# Editing a nanobody against a DUF5071 domain-containing protein

Target sequence: MDIRELIPKHKKDFESIEKLKTLDLEELKLILPELLEWLQDMNWPIAREIQTILLHFPEDLTPHIRRIFRTSDGEWKYWILYSLLTDLPKHILIDLKPDLERINNYPTEDEKSSDLKYIVEDLLQRLE

Starting nanobody (VHH): QVQLVESGGALVQPGGSLRLSCAASGFTVPIDAMRWYRQAPGKEREWVAGIFRRGSRTSYEDSVEGRFTISRDDARNTVYLQMNSLKPEDTAVYYCAAVVFPRGGPPEIYWGQGTQVTVSS

Computed backbone of the complex, before any changes:
Amino acid sequence: MDIRELIPKHKKDFESIEKLKTLDLEELKLILPELLEWLQDMNWPIAREIQTILLHFPEDLTPHIRRIFRTSDGEWKYWILYSLLTDLPKHILIDLKPDLERINNYPTEDEKSSDLKYIVEDLLQRLE
Amino acid sequence: QVQLVESGGALVQPGGSLRLSCAASGFTVPIDAMRWYRQAPGKEREWVAGIFRRGSRTSYEDSVEGRFTISRDDARNTVYLQMNSLKPEDTAVYYCAAVVFPRGGPPEIYWGQGTQVTVSS
Repeated sequence: MDIRELIPKHKKDFESIEKLKTLDLEELKLILPELLEWLQDMNWPIAREIQTILLHFPEDLTPHIRRIFRTSDGEWKYWILYSLLTDLPKHILIDLKPDLERINNYPTEDEKSSDLKYIVEDLLQRLE
Repeated sequence: QVQLVESGGALVQPGGSLRLSCAASGFTVPIDAMRWYRQAPGKEREWVAGIFRRGSRTSYEDSVEGRFTISRDDARNTVYLQMNSLKPEDTAVYYCAAVVFPRGGPPEIYWGQGTQVTVSS
């Protein structure tokens, strides 16, 4: 099976979602960056289903989340913070603490424009 | 009081155009996204389009992409849906929705009353 064929192809590709649910972690790891791209906009119908799939394997998300935080896409960062980081187990979220602190103390222009302050403060408070 | 007021629904011929408006008022917290949904008779309500509150990122259901355009007027806290090349299958009650993500809870969705769009020859 070519795992790349299971990456959703459009905003309502629930057929691919159903097949993704049958994959194990080692298979899903190969396409985590592509699945995270579907969280750029939680208005997309399949986005919540992909969020649910990703949260079954929270320990593998951290490197990819850091990569997103290095982009200039503040709206993607907003949805990642609200949809994914708010539901991460604390022991995983703590690995992202330095990244949250950077956004809190030294936000980039896209991070200021997307108003990330309150969610980042909330997540940092959960780690104290 | 939170209020979403929709307007612009009408009867139009196939191939016609309409512009829907939704004015939001009374919100004491930032609105994270504004969305349009529609519900045809006997069908479930379905998502049509959405826009992020502080950006220009827009998204569309595939059957309307290229024909419908969502936009916003930041100064008036109003969102629009420009609907071109209308088809009979676009006939529905169109609902505006405002999405709020509170810090300590699940997302909350606020709904307008709906406006009827009928596409018929």

The site on this DUF5071 protein is mostly helical. It offers aromatic residues (Y78, W79, Y82, Y118), acids (D73, E75, D115, D122), bases (K11, K12, R48, R126) and a loop from D41 to P45. Numbering runs sequentially along each chain, without an antibody scheme.

All structures and binding effects here come from computation, not measurement. The starting nanobody, our first running best, has no reliable modelled pose.

## 1. A33→Y and S59→N

Together, A33→Y in CDR1 and S59→N in CDR2 are predicted to destabilize the complex. Neither this mutant nor the start docks convincingly, so contacts cannot explain the difference. Both edits are dropped.

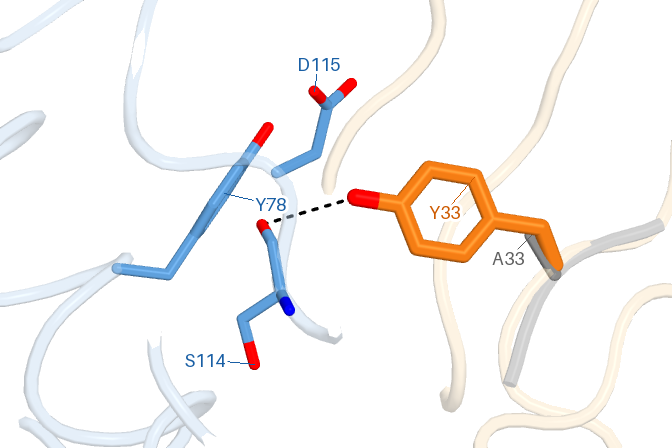
A33→Y near target Y78, S114 and D115, with the old binder laid onto the new pose, the old side chain gray, the new one orange and target residues blue. Each close-up shows one of several predicted models, with close polar atoms joined by dashes; the text counts only contacts that most of the models share.

## 2. G104→R

The CDR3 edit G104→R is predicted to stabilize the complex, and this mutant becomes the running best. A credible pose emerges, with the new arginine against target R126. Like charges normally repel, but guanidinium groups can stack, so packing may outweigh the repulsion here.

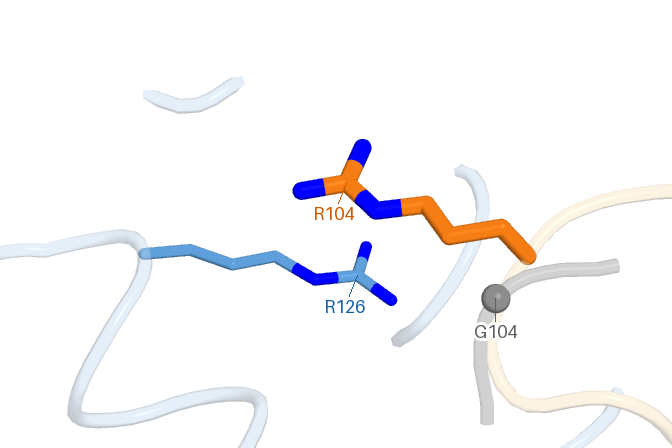
G104→R beside target R126.

## 3. F101→V

F101→V, also in CDR3, is predicted to destabilize the complex strongly. The phenylalanine rests against target W79 and Y82, whereas the valine mutant has no dependable pose. A short, branched side chain probably cannot cover those rings. F101 stays.

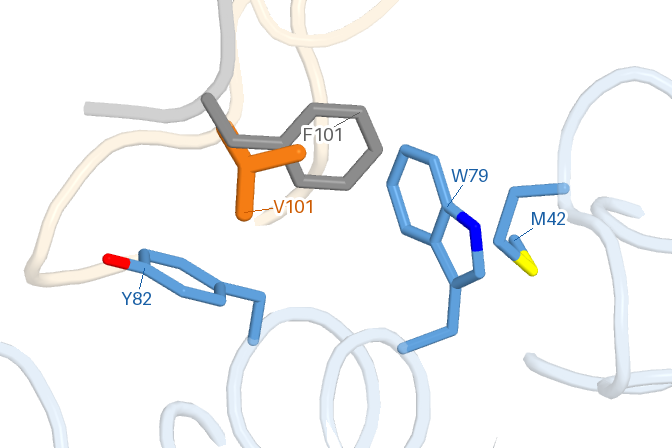
F101→V with target M42, W79 and Y82.

## 4. G50→N and S59→E

Pairing G50→N with S59→E in CDR2 gives a large predicted destabilization. In the running best, G50 just grazes target N43, while binder S59 hydrogen-bonds to target D41 and lies against target W44. The mutant cannot be placed reliably. Crowding or charge repulsion could be responsible, but the pair does not separate them, and neither edit is kept.

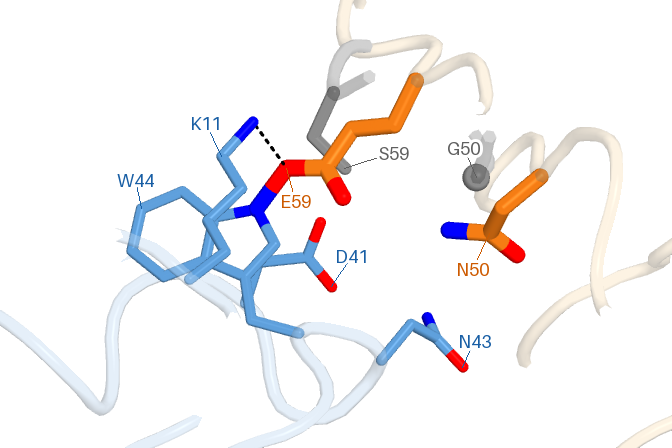
G50→N and S59→E with target K11, D41, N43 and W44.

## 5. S56→R and R57→K

The neighboring CDR2 edits S56→R and R57→K are predicted to destabilize the complex severely. Beforehand, S56 makes a backbone hydrogen bond to target E75. Binder R57 forms salt bridges with target D73 and E75, packs against D41 and E75, and hydrogen-bonds to the backbone of Q40. Afterwards the pose is uncertain, perhaps because this network is disturbed. Both edits are discarded.

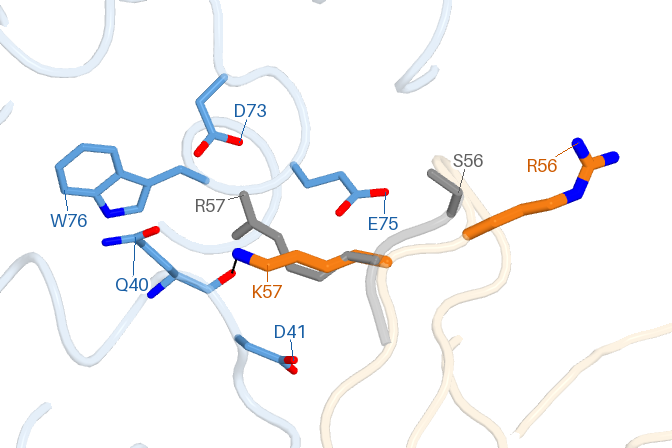
S56→R and R57→K among target Q40, D41, D73, E75 and W76.

## 6. G50→D

On its own, G50→D is predicted to destabilize the complex greatly. The glycine's light contact with target N43 gives way to an unresolved pose. Aspartate and the earlier asparagine both add bulk, suggesting that space is limited here. G50 remains.

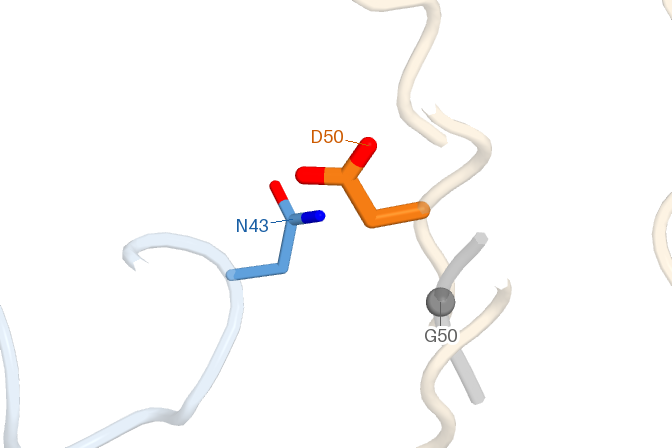
G50→D next to target N43.

## 7. F101→Y

F101→Y is predicted to stabilize the complex substantially and is carried forward. Tyrosine preserves the packing against target W79 and Y82 and also reaches S83. Nearby, binder R103 gains a hydrogen bond to target Y118. Taken with the valine mutant, this suggests that the patch favors an aromatic ring and has room for a hydroxyl at its tip.

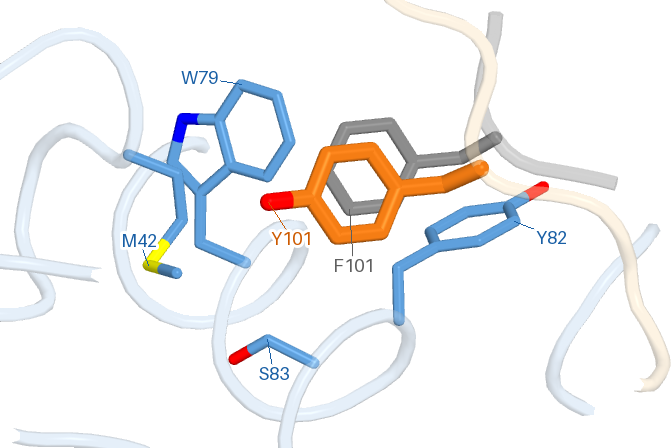
F101→Y with target M42, W79, Y82 and S83.

## 8. R35→G and F52→L

Strong destabilization is predicted when R35→G in CDR1 joins F52→L in CDR2. Glycine gives up the arginine's hydrogen bonds to target N43 and the M42 backbone. Leucine still meets target E75 and W79, but trades Y78 for D41. New hydrogen bonds from binder R53 to target Y78 and from binder S59 to target W44 apparently cannot compensate. Either edit could carry the cost, and both are left behind.

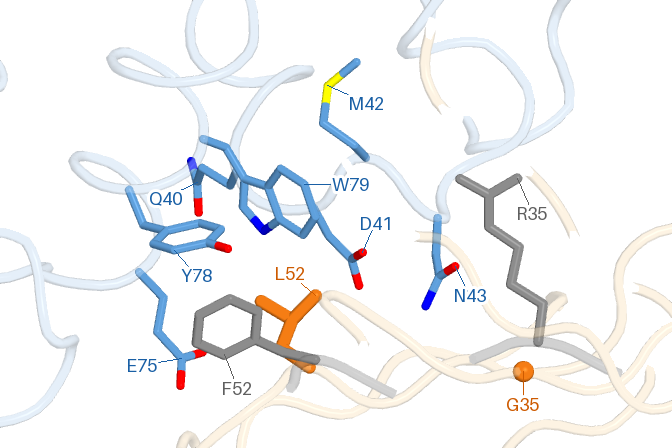
R35→G and F52→L with target Q40, D41, M42, N43, E75, Y78 and W79.

## 9. A33→Y

Tried alone, A33→Y is predicted to destabilize the complex sharply. Alanine simply sits against target W79. Tyrosine hydrogen-bonds to target D41, W79 and the M42 backbone, and packs against M42, N43 and W79.

That looks attractive, but the wider interface shifts. Despite some gains elsewhere, framework W47 loses its packing with target K11 and its hydrogen bond to the N43 backbone, and binder R103 loses its backbone hydrogen bond to target R126. The large ring may earn its local contacts by displacing the nanobody. A33 stays.

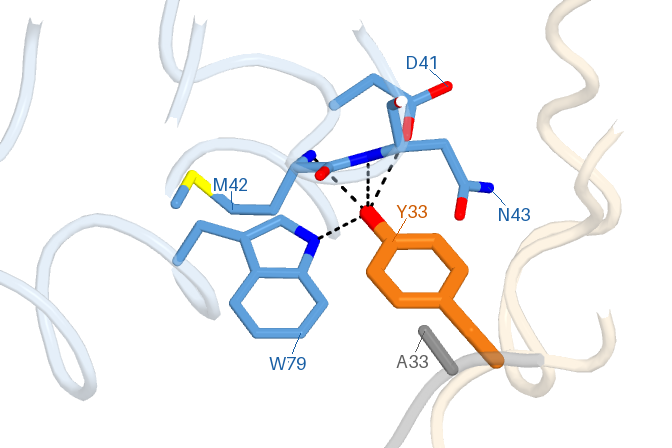
A33→Y with target D41, M42, N43 and W79.

## 10. S56→G and I109→D

The mutant combining S56→G in CDR2 with I109→D in CDR3 is predicted to stabilize the complex, and it becomes the running best. Position 56 only brushes target E75, before and after. Binder I109 has no persistent contact, but D109 forms a salt bridge with target R48. That arginine also gains a hydrogen bond with binder Y101, though it now lies near the like charge of binder R35. Binder R53 picks up a salt bridge with target D115. The new charge pairing is a plausible cause, but neither edit is tested alone.

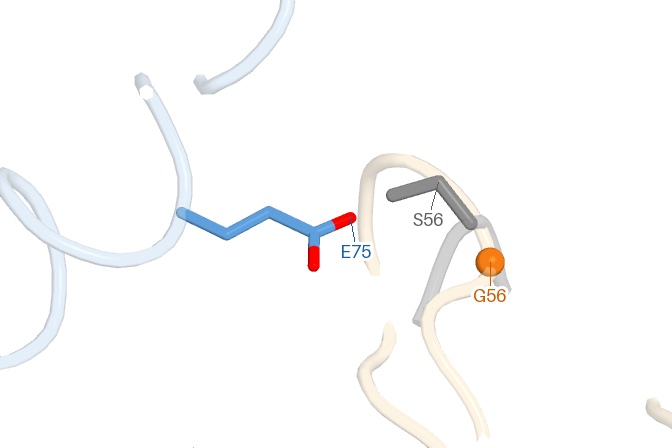
S56→G beside target E75.

## 11. R57→K

By itself, R57→K is predicted to destabilize the complex. Lysine keeps the salt bridge with target D73 and still touches E75, but loses the E75 salt bridge, the D41 packing and the hydrogen bond to the Q40 backbone. Charge alone seems insufficient, likely because arginine's broad guanidinium engages more partners at once. R57 is retained.

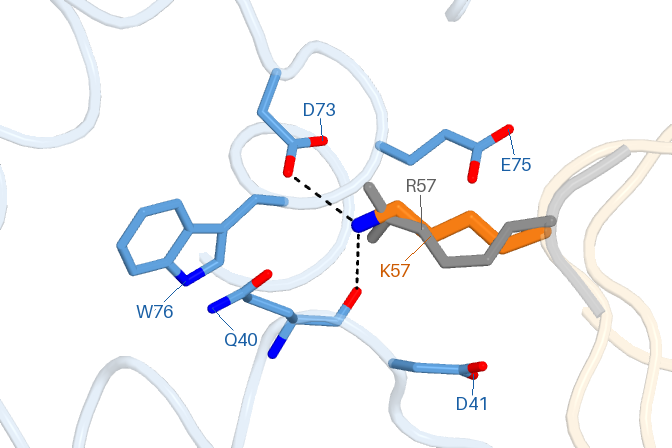
R57→K among target Q40, D41, D73, E75 and W76.

## 12. S59→E

With S59→E alone, the predicted destabilization is large. Serine hydrogen-bonds to target D41, while glutamate leaves no trustworthy pose. A longer, negative side chain probably fits poorly beside that aspartate, which may also contribute to the outcome of mutant 4. S59 stays.

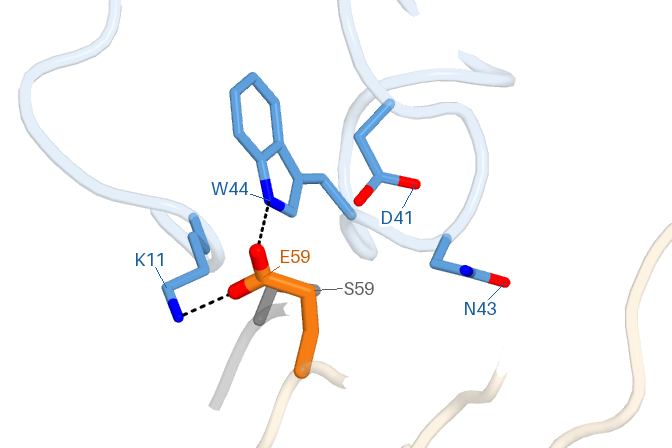
S59→E with target K11, D41, N43 and W44.

## 13. Y101→N and R103→Y

In CDR3, Y101→N plus R103→Y is predicted to destabilize the complex heavily. In the running best, Y101 covers target W79 and Y82 and hydrogen-bonds to R48. Binder R103 lies along target Y118, I119 and D122, with a backbone hydrogen bond to R126. The mutant has no settled pose. Losing the ring at 101 would fit the valine result, but the effect of R103→Y cannot be separated. Neither edit is kept.

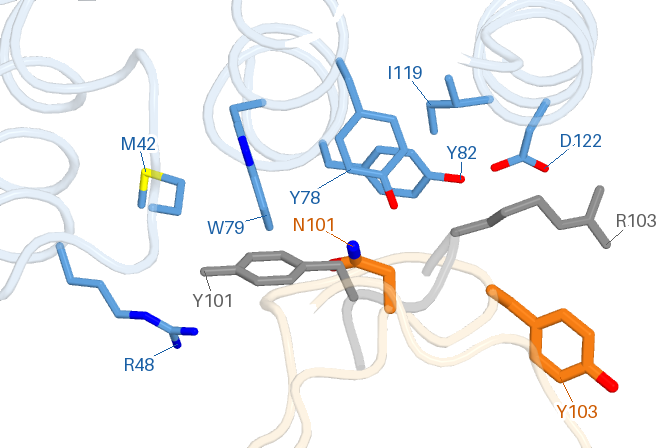
Y101→N and R103→Y with target M42, R48, Y78, W79, Y82, I119 and D122.

## 14. R54→H

R54→H in CDR2 is predicted to leave stability about unchanged. Histidine exchanges a salt bridge with target D115 for packing against Y78, S114 and D115. Binder R53 also loses its bridge to target D115, and binder R57 its packing with target D41. Gains and losses seem to cancel, and the running best keeps R54.

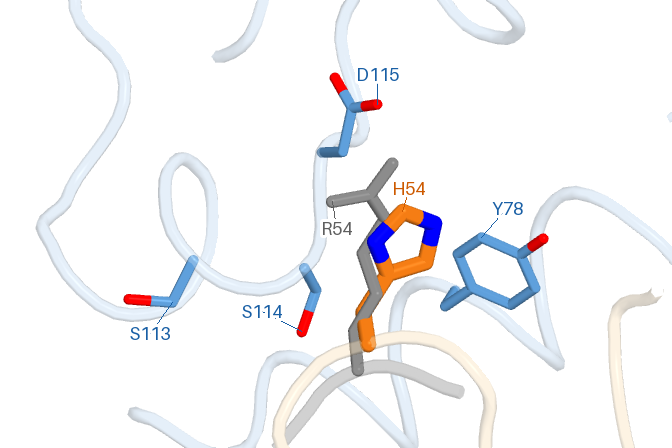
R54→H with target Y78, S113, S114 and D115.

## 15. R53→T

The CDR2 edit R53→T is predicted to stabilize the complex and is kept. Threonine gives up the salt bridge with target D115 and makes no lasting contact itself, while binder R57 loses its packing with target D41. However, binder R54 now packs against target Y78 and hydrogen-bonds to it. The benefit may be indirect, with a smaller, neutral neighbor letting R54 settle differently.

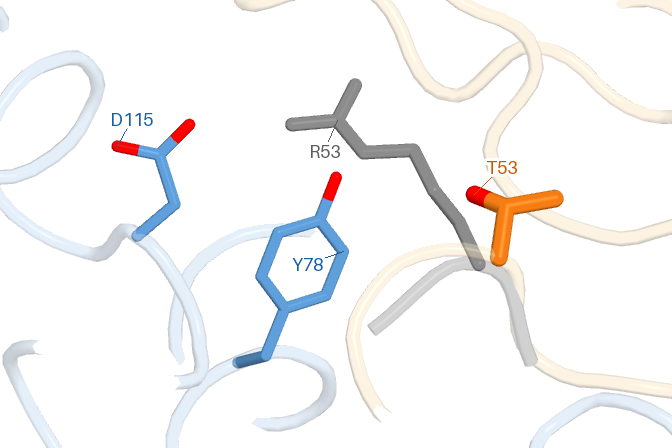
R53→T with target Y78 and D115.

## The resulting design

The best design overall carries R53→T, S56→G, F101→Y, G104→R and I109→D. Its modelled interface is confident, and its complex is predicted to be far more stable than the starting one.

Final sequence: QVQLVESGGALVQPGGSLRLSCAASGFTVPIDAMRWYRQAPGKEREWVAGIFTRGGRTSYEDSVEGRFTISRDDARNTVYLQMNSLKPEDTAVYYCAAVVYPRRGPPEDYWGQGTQVTVSS

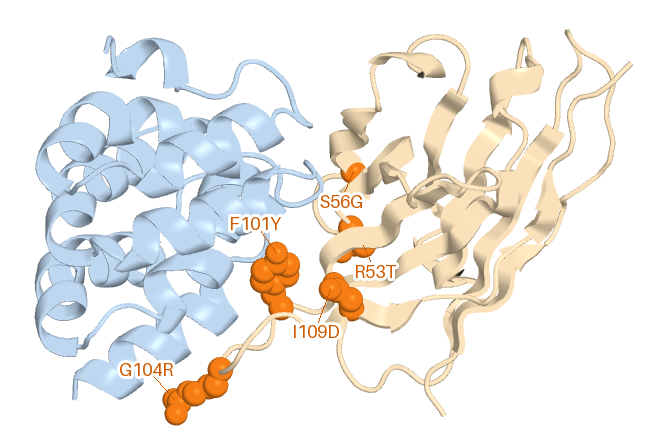
The whole final complex, with the target pale blue, the binder pale orange and side chains that differ from the start as orange spheres.

## What this target wants

The predictions favor an aromatic residue at binder position 101, with tyrosine the best tried, against target W79 and Y82. Binder A33 and F52 also cover target W79, while binder D32 and R54 hydrogen-bond to target Y78.

Around that patch, the favored design mostly pairs opposite charges. Binder R57, preferred over lysine, meets target D73 and E75, and binder R103 and R104 meet target D122. Binder D109 pairs with target R48, and framework E46 and E61 with target K12. Binder R35, W47 and S59 supply hydrogen bonds to the target's D41–P45 loop.

The predictions argue against a bulky ring at binder position 33, acids at 50 or 59, and losing the ring at 101. They also favor threonine over a salt-bridging arginine at 53, so judge each edit by its effect on the whole interface.